# Shaping a nanobody against a Sel1 repeat protein

The starting design is a 119-residue nanobody that sits across helices and loops of its target, a Sel1 repeat family protein from Stappiaceae (possibly just one domain). All structures and outcomes here are computed predictions, with no binding measured.

Target: MTVLQFDGVIHRHVKQNACEVESLLRRGLDAASGKAGACDLIEAHKWFNLAAMRGSTQAVRYRREVSQEMSNTEIAEAQRAARDWLSVH

Starting binder: EVQLVESGGGLVQPGGSLTLSCAASGSTSGIILMAWYRQAPGKKRELVAGIFRKGMKLYMDSVKGRFTISRDNAKNSVYLQMNSLRAEDTAVYYCAAHLKDGDVNERYWGQGTLVTVSS

The predicted pose of the binder on its target:
């Protein structure tokens, strides 16, 4: 566990987290909108879940919305994919 | 099968407004997302705005605050209100519908409607 410190270190950590959240949100939106041809809600949910874990309230709302169009099996698959992603990254 | 028919395109001055309409027909019960894409000459087709069946709306950053997507479920139609139009908004606008029904996972396209923003 990394201990956060004051001053520039804390500011850089917050800025770095915001950039990562934005990237995760964009990946989720690309998946949900079907950038490559078809909507991939499992992939979208995975990315929104990862962004939500980093504190994105917008990702929480997006995750809720896509979940309403997903089966429980699909949601479980998306949750597993998010855990798998974290275990390697 | 789903058919999509766009309308409302045309020539408008910068700063003007247009409303695009897209009517869906056919086997529409599986539509979970309706969206507008646009393609300017020499550029890739890009998402502009979308609306999920339950009402969540998506917008690309450059149109946020200027464009509003809405849906009339009774008419199986989606609308794009475009305000404060800019030359950069000139493109062919395409309606798309994404279907998810059991194992079906397909996207259908309209033929497009041209929007030209010019002085």
């Amino acid at each position: 566990m990394t201990v956060l410190q004051f001053d520039g270190v804390i500011h850089r950590h917050v800025k770095q987290n915001a950039c990562e959240v934005e990237s995760l949100l964009r990946r989720g939106l690309d998946a949900a909108s079907g950038k490559a041809g078809a909507c991939d809600l499992i992939e979208a949910h995975k990315w929104f879940n990862l962004a939500a874990m980093r504190g994105s309230t917008q990702a929480v709302r997006y995750r809720r919305e896509v979940s309403q169009e997903m089966s429980n099996t699909e949601i479980a698959e998306a949750q597993r994919a998010a855990r798998d992603w974290l275990s390697v990254h | 099968e789903v058919q999509l028919v766009e309308s409302g395109g045309g020539l408008v001055q910068p700063g003007g407004s247009l409303t695009l309409s897209c009517a869906a027909s056919g086997s529409t019960s599986g539509i979970i997302l309706m969206a507008w894409y646009r393609q300017a000459p020499g550029k890739k087709r890009e998402l502009v705005a979308g609306i999920f069946r339950k009402g969540m709306k998506l917008y690309m950053d450059s149109v946020k605050g200027r464009f509003t997507i809405s849906r009339d479920n009774a008419k199986n139609s989606v609308y794009l209100q475009m305000n404060s139009l800019r030359a950069e908004d000139t493109a062919v606008y395409y309606c798309a519908a994404h279907l998810k029904d059991g194992d079906v996972n397909e996207r259908y396209w309209g033929q497009g409607t041209l929007v030209t923003v010019s002085s």

Numbering is sequential along each chain. The binder's CDR1 rests I32 against target L41 and E69, and L33 against target S33. In CDR2, R53 forms a salt bridge with target E69, M56 lies on target Y62 and E65, and L58 meets target L29. CDR3 follows the target's G34–C39 loop and pairs K100 with target E74.

## Mutant 1

Problem: How does L33V+R53E affect recognition of the target?

Solution: Predicted recognition suffers, and no reliable pose emerges. Position 33 shortens beside target S33, while the partner of target E69 turns negative. Repulsion is plausible, but the two effects cannot be separated.

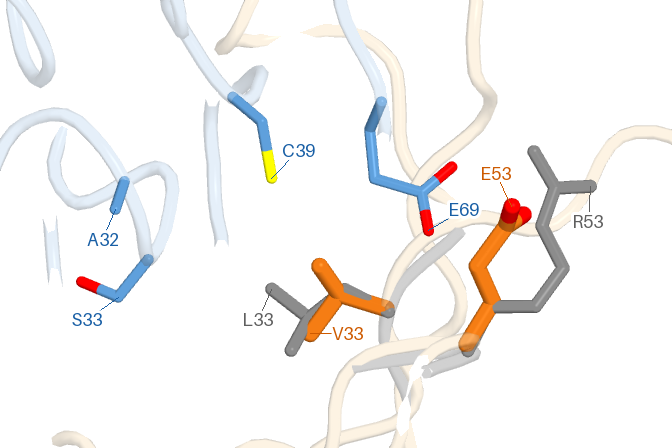
L33V+R53E overlaid on the earlier pose, with old side chains gray, new ones orange, and target S33, C39 and E69 blue. Each close-up shows one of several predicted models, with close polar atoms joined by dashes; the text counts only contacts that most of the models share.

## Mutant 2

Problem: Is L33V+F52V+H98M bad news for binding?

Solution: Yes, the prediction is worse. Binder L33 and H98 previously touch target S33 and C39, while F52 in CDR2 grazes target A32 and V66. The mutant's placement is uncertain, so contacts cannot explain the loss.

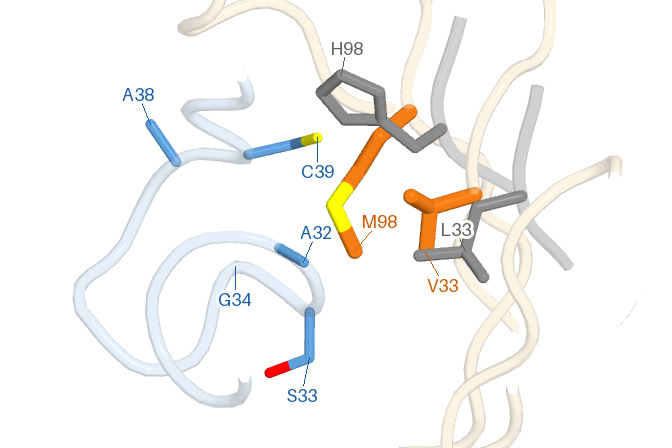
H98M and L33V near target S33, A38 and C39.

## Mutant 3

Problem: Briefly: R53I+R107E and binding?

Solution: Modelled binding is impaired, with no dependable pose. Isoleucine cannot form a salt bridge with target E69, and glutamate cannot donate R107's hydrogen bonds to the target backbone at G34 and G37. Either loss may matter.

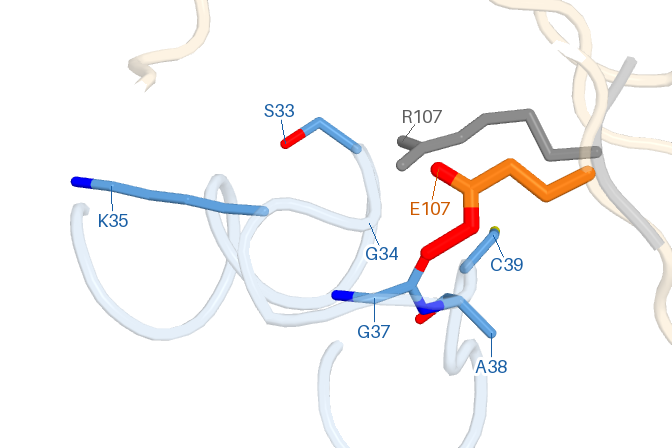
R107E beside target G34, K35 and G37.

## Mutant 4

Problem: Where does R107K land relative to the working design?

Solution: On par in the prediction, so R107 stays. Lysine moves this CDR3 position's hydrogen bonds from the backbone of target G34 and G37 to that of S33 and G34, suggesting that either positive donor serves.

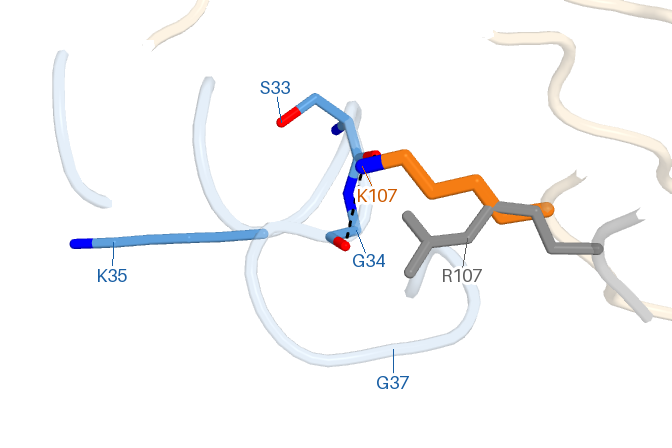
R107K beside target S33, G34 and G37.

## Mutant 5

Problem: Would L33R outcompete the working design?

Solution: No, it is predicted to lose, and it cannot be placed reliably. A long, charged side chain probably fits poorly where leucine nestles against target S33.

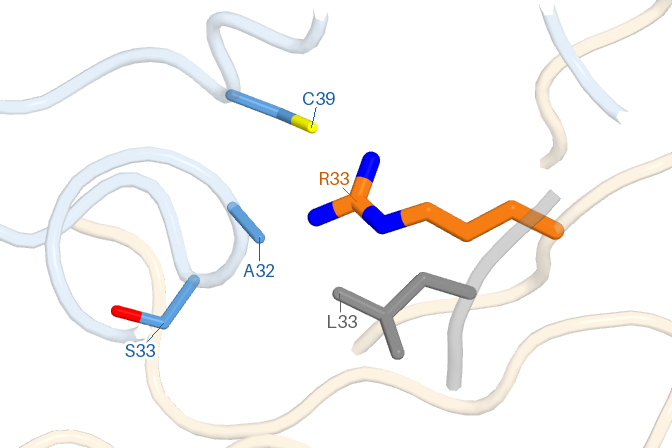
L33R near target A32, S33 and C39.

## Mutant 6

Problem: What does I32R+L58I do to recognition?

Solution: Predicted recognition improves, making this the working design. R32 keeps the contact with target L41, hydrogen-bonds to the target's E69 backbone and adds a salt bridge with target E74. Arginine's long stem and charged tip seem suited to this partly greasy, partly acidic patch. Position 58 moves from target L29 to A32 and S33.

The binder shifts, pressing F52 against target C39, L41 and E69. Its L33 and Y37 release target S33, and R53 loses its salt bridge. Neither mutation can claim sole credit.

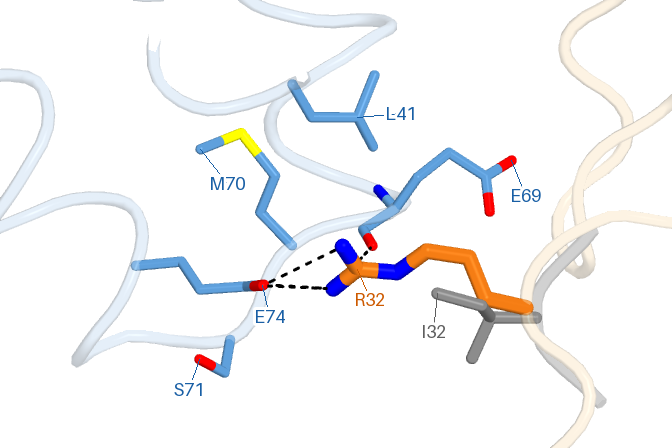
I32R near target L41, E69 and E74, with the old binder overlaid on the new pose.

## Mutant 7

Problem: Is F52L bad news for binding?

Solution: No, the predicted gain is large, and L52 joins the working design. Leucine keeps target L41 and E69 but leaves C39. The pose shifts again: binder L33 regains target S33, while framework Y37 and L47 reach the target's G34 backbone and K35, respectively. Binder G55 and M56 lose backbone hydrogen bonds to target E69. The smaller side chain may let the target loop settle against the framework.

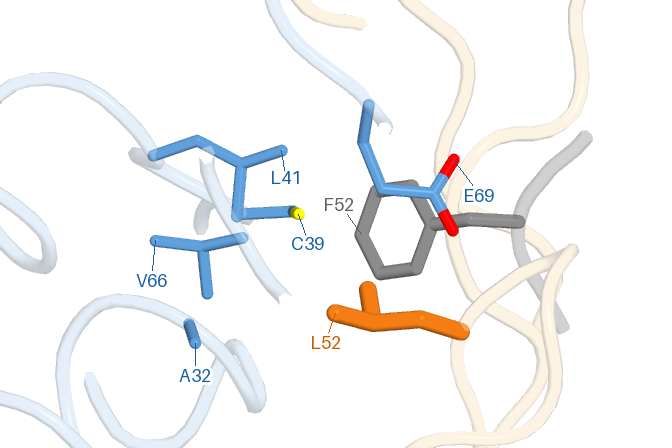
F52L among target C39, L41, V66 and E69.

## Mutant 8

Problem: Briefly: R32L+L33N and binding?

Solution: Predicted binding is impaired. Position 32 trades target L41, E69 and E74 for C39. Position 33 swaps packing on target S33 and C39 for a hydrogen bond to the S33 backbone. New hydrogen bonds elsewhere apparently fail to compensate.

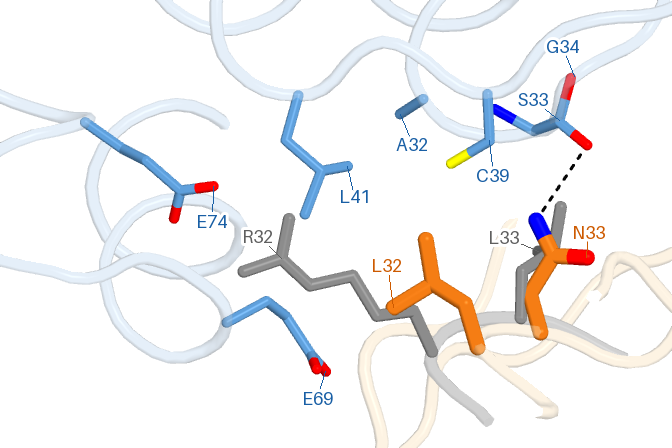
R32L+L33N near target S33, C39, L41 and E74.

## Mutant 9

Problem: Where does K57A+K100R+D103G land relative to the working design?

Solution: Above it in the prediction, and all three mutations carry forward. R100 preserves the salt bridge to target E74, while positions 57 (CDR2) and 103 (CDR3) make no lasting contact before or after. Binder H98 and R107 gain hydrogen bonds to the target backbone at C39 and G37. CDR3 may sit better, though no single cause is isolated.

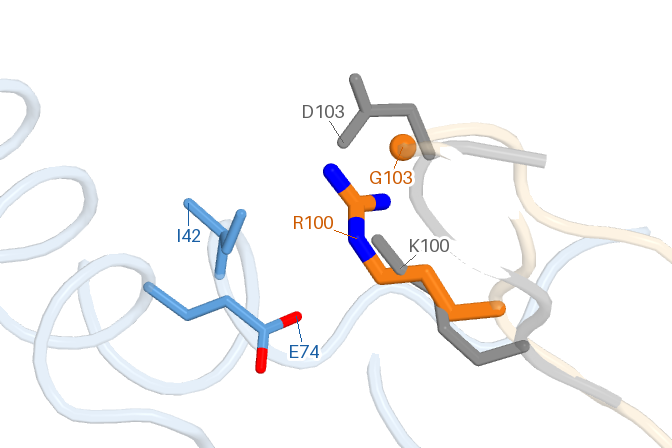
K100R and D103G with target I42 and E74.

## Mutant 10

Problem: Would L33M+K54R+I58L outcompete the working design?

Solution: No, it is expected to lose heavily. M33 keeps leucine's partners and R54 in CDR2 adds target Q68, but L58 lets go of target L29. Binder R32 also loses target L41, and L52 and R53 lose contacts with target E69, suggesting that even conservative swaps can disturb the fit.

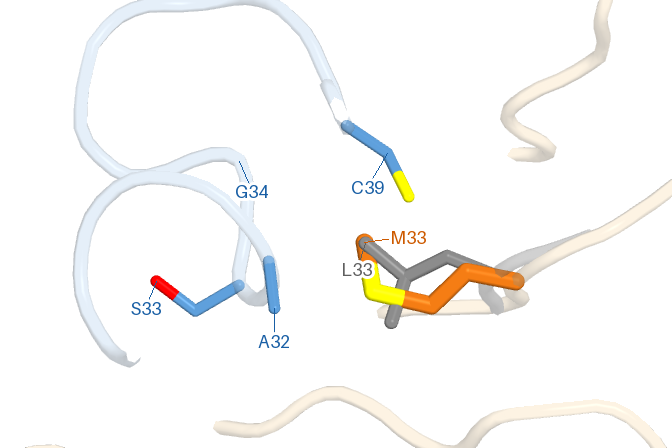
L33M beside target S33 and C39.

## Mutant 11

Problem: How does R32H+R53S+M56L affect recognition?

Solution: Predicted recognition suffers badly. H32 touches target C39 instead of L41, E69 and E74, and binder H98 loosens its hold on the target loop. S53 adds a hydrogen bond to target E69, and L56 keeps methionine's partners. Losing R32 is a likely but unproven cause.

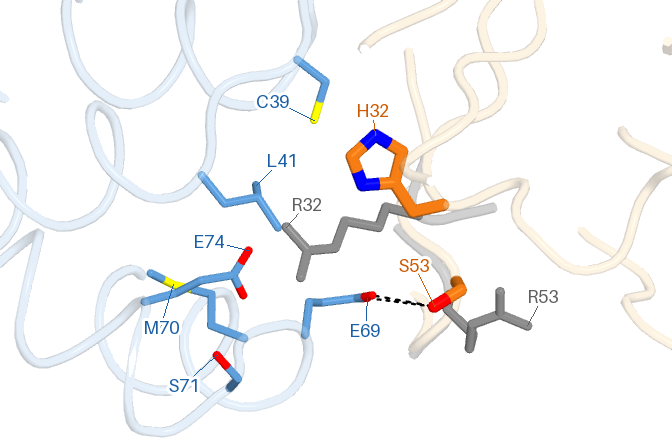
R32H and R53S near target C39, L41, E69 and E74.

## Mutant 12

Problem: Is R53H+I58P+H98Q bad news for binding?

Solution: Yes, the predicted loss is large. H53 and Q98 preserve their predecessors' contacts, but P58 gives up target L29 and A32, and binder R100 loses its salt bridge. Proline may distort the strand leaving CDR2.

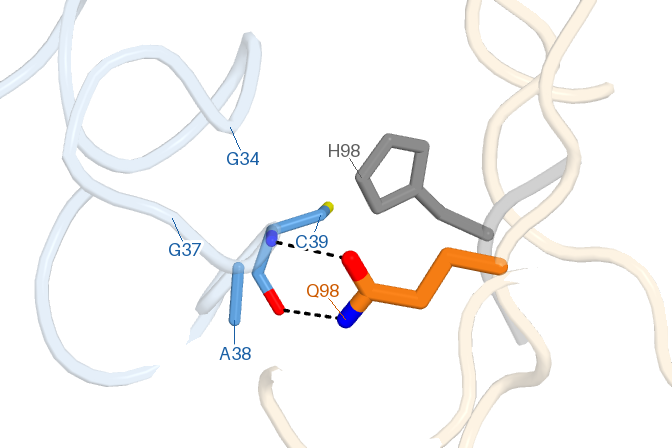
H98Q beside target A38 and C39.

## Mutant 13

Problem: Briefly: L52T+I58V+N105P and binding?

Solution: Modelled binding is severely impaired, leaving no trustworthy pose. Smaller side chains may cover target L41 and L29 less well, and proline could bend CDR3 where N105 skims target A38–D40.

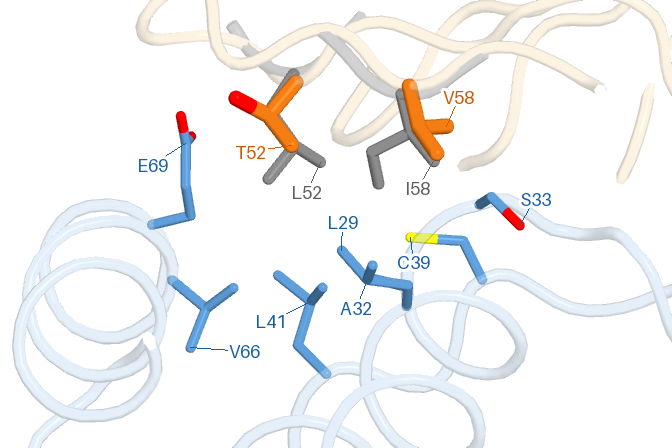
I58V and L52T overlaid on the earlier pose, near target L29, S33, L41 and E69.

## Mutant 14

Problem: Where does S29F+G30S land relative to the working design?

Solution: On par in the prediction, so neither is kept. These CDR1 positions make no persistent target contact in either form, which probably explains their tolerance.

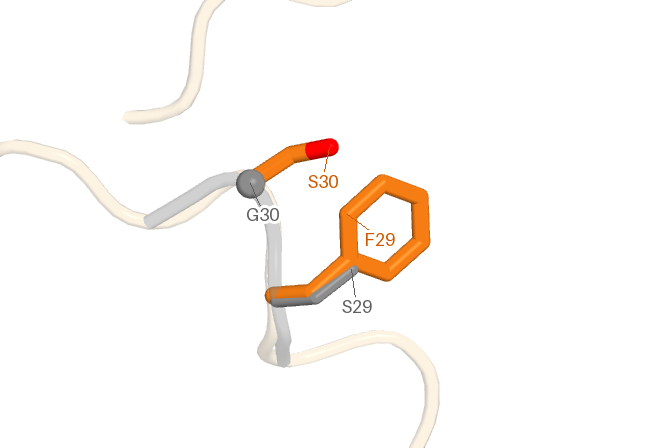
S29F+G30S, with no target residue close enough to draw.

## Mutant 15

Problem: Would L33H+D101I+E106Y outcompete the working design?

Solution: No, it is predicted to fall far behind. H33 retains target S33 and C39 and adds a hydrogen bond to the S33 backbone. In CDR3, position 101 remains unengaged and Y106 now brushes target A38. Binder R32 loses target L41, but the contacts hardly explain so large a drop.

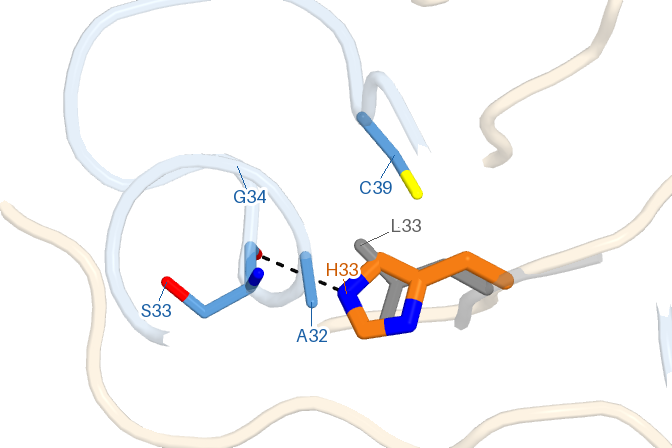
L33H beside target S33, G34 and C39.

## Mutant 16

Problem: What does R53I+M56L do to recognition?

Solution: Predicted recognition suffers. I53 keeps its backbone hydrogen bond to target E69 and adds packing there, while L56 still meets target Y62 and E65. Binder R32 slips off target L41. That, or less positive charge near the target's glutamates, may be responsible.

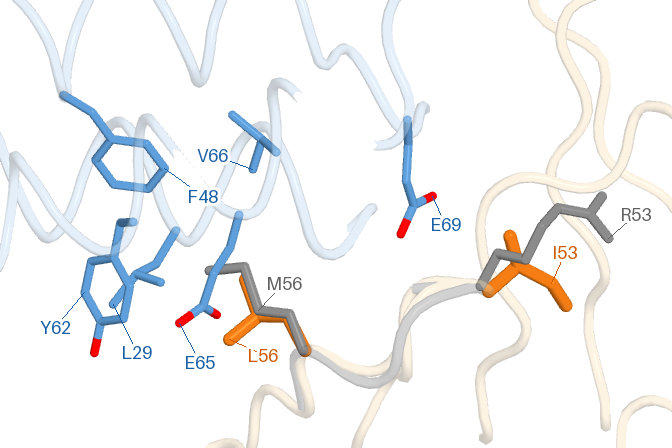
R53I+M56L near target Y62, E65 and E69.

## Mutant 17

Problem: Is L33I+M56F bad news for binding?

Solution: Yes, predicted binding weakens. Both positions keep their partners, and F56 adds target V66. However, framework L47 and M60 lose target S33 and K35, respectively, so the new shapes may unsettle neighbouring packing.

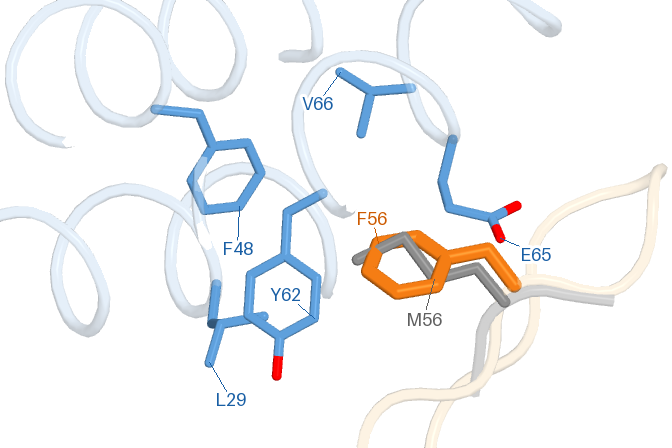
M56F near target Y62, E65 and V66.

## What the target wants

The best design is mutant 9, carrying I32R+F52L+K57A+L58I+K100R+D103G. It is predicted to bind far better than the start, with a confidently modelled interface.

Final binder: EVQLVESGGGLVQPGGSLTLSCAASGSTSGIRLMAWYRQAPGKKRELVAGILRKGMAIYMDSVKGRFTISRDNAKNSVYLQMNSLRAEDTAVYYCAAHLRDGGVNERYWGQGTLVTVSS

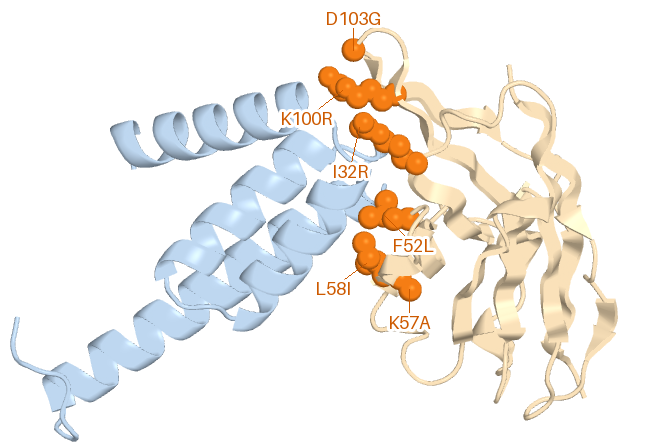
The final complex, with target pale blue, binder pale orange and mutated side chains as orange spheres.

The predictions favor positive side chains at binder positions 32 and 100, facing target E74, with R32 also lying along target L41. They favor moderately sized hydrophobic residues nearby: L52 against target L41 and E69, L33 against target S33 and C39, I58 against target L29, A32 and S33, and M56 against target Y62 and E65. Of the gains, only F52L is demonstrated alone.

The target's G34–C39 loop appears to want donors for its backbone, supplied by binder Y37, H98 and either arginine or lysine at 107. The backbones of binder R53 and K54 hold target E69, while framework D61 pairs with target R26.

The predictions disfavor phenylalanine at 52 and arginine at 33. Every mutant replacing binder R32, L33, R53, M56 or I58 also fares worse, although nearly all carry several mutations. Extra contacts alone are a poor guide, since several mutants gain some and still lose predicted binding.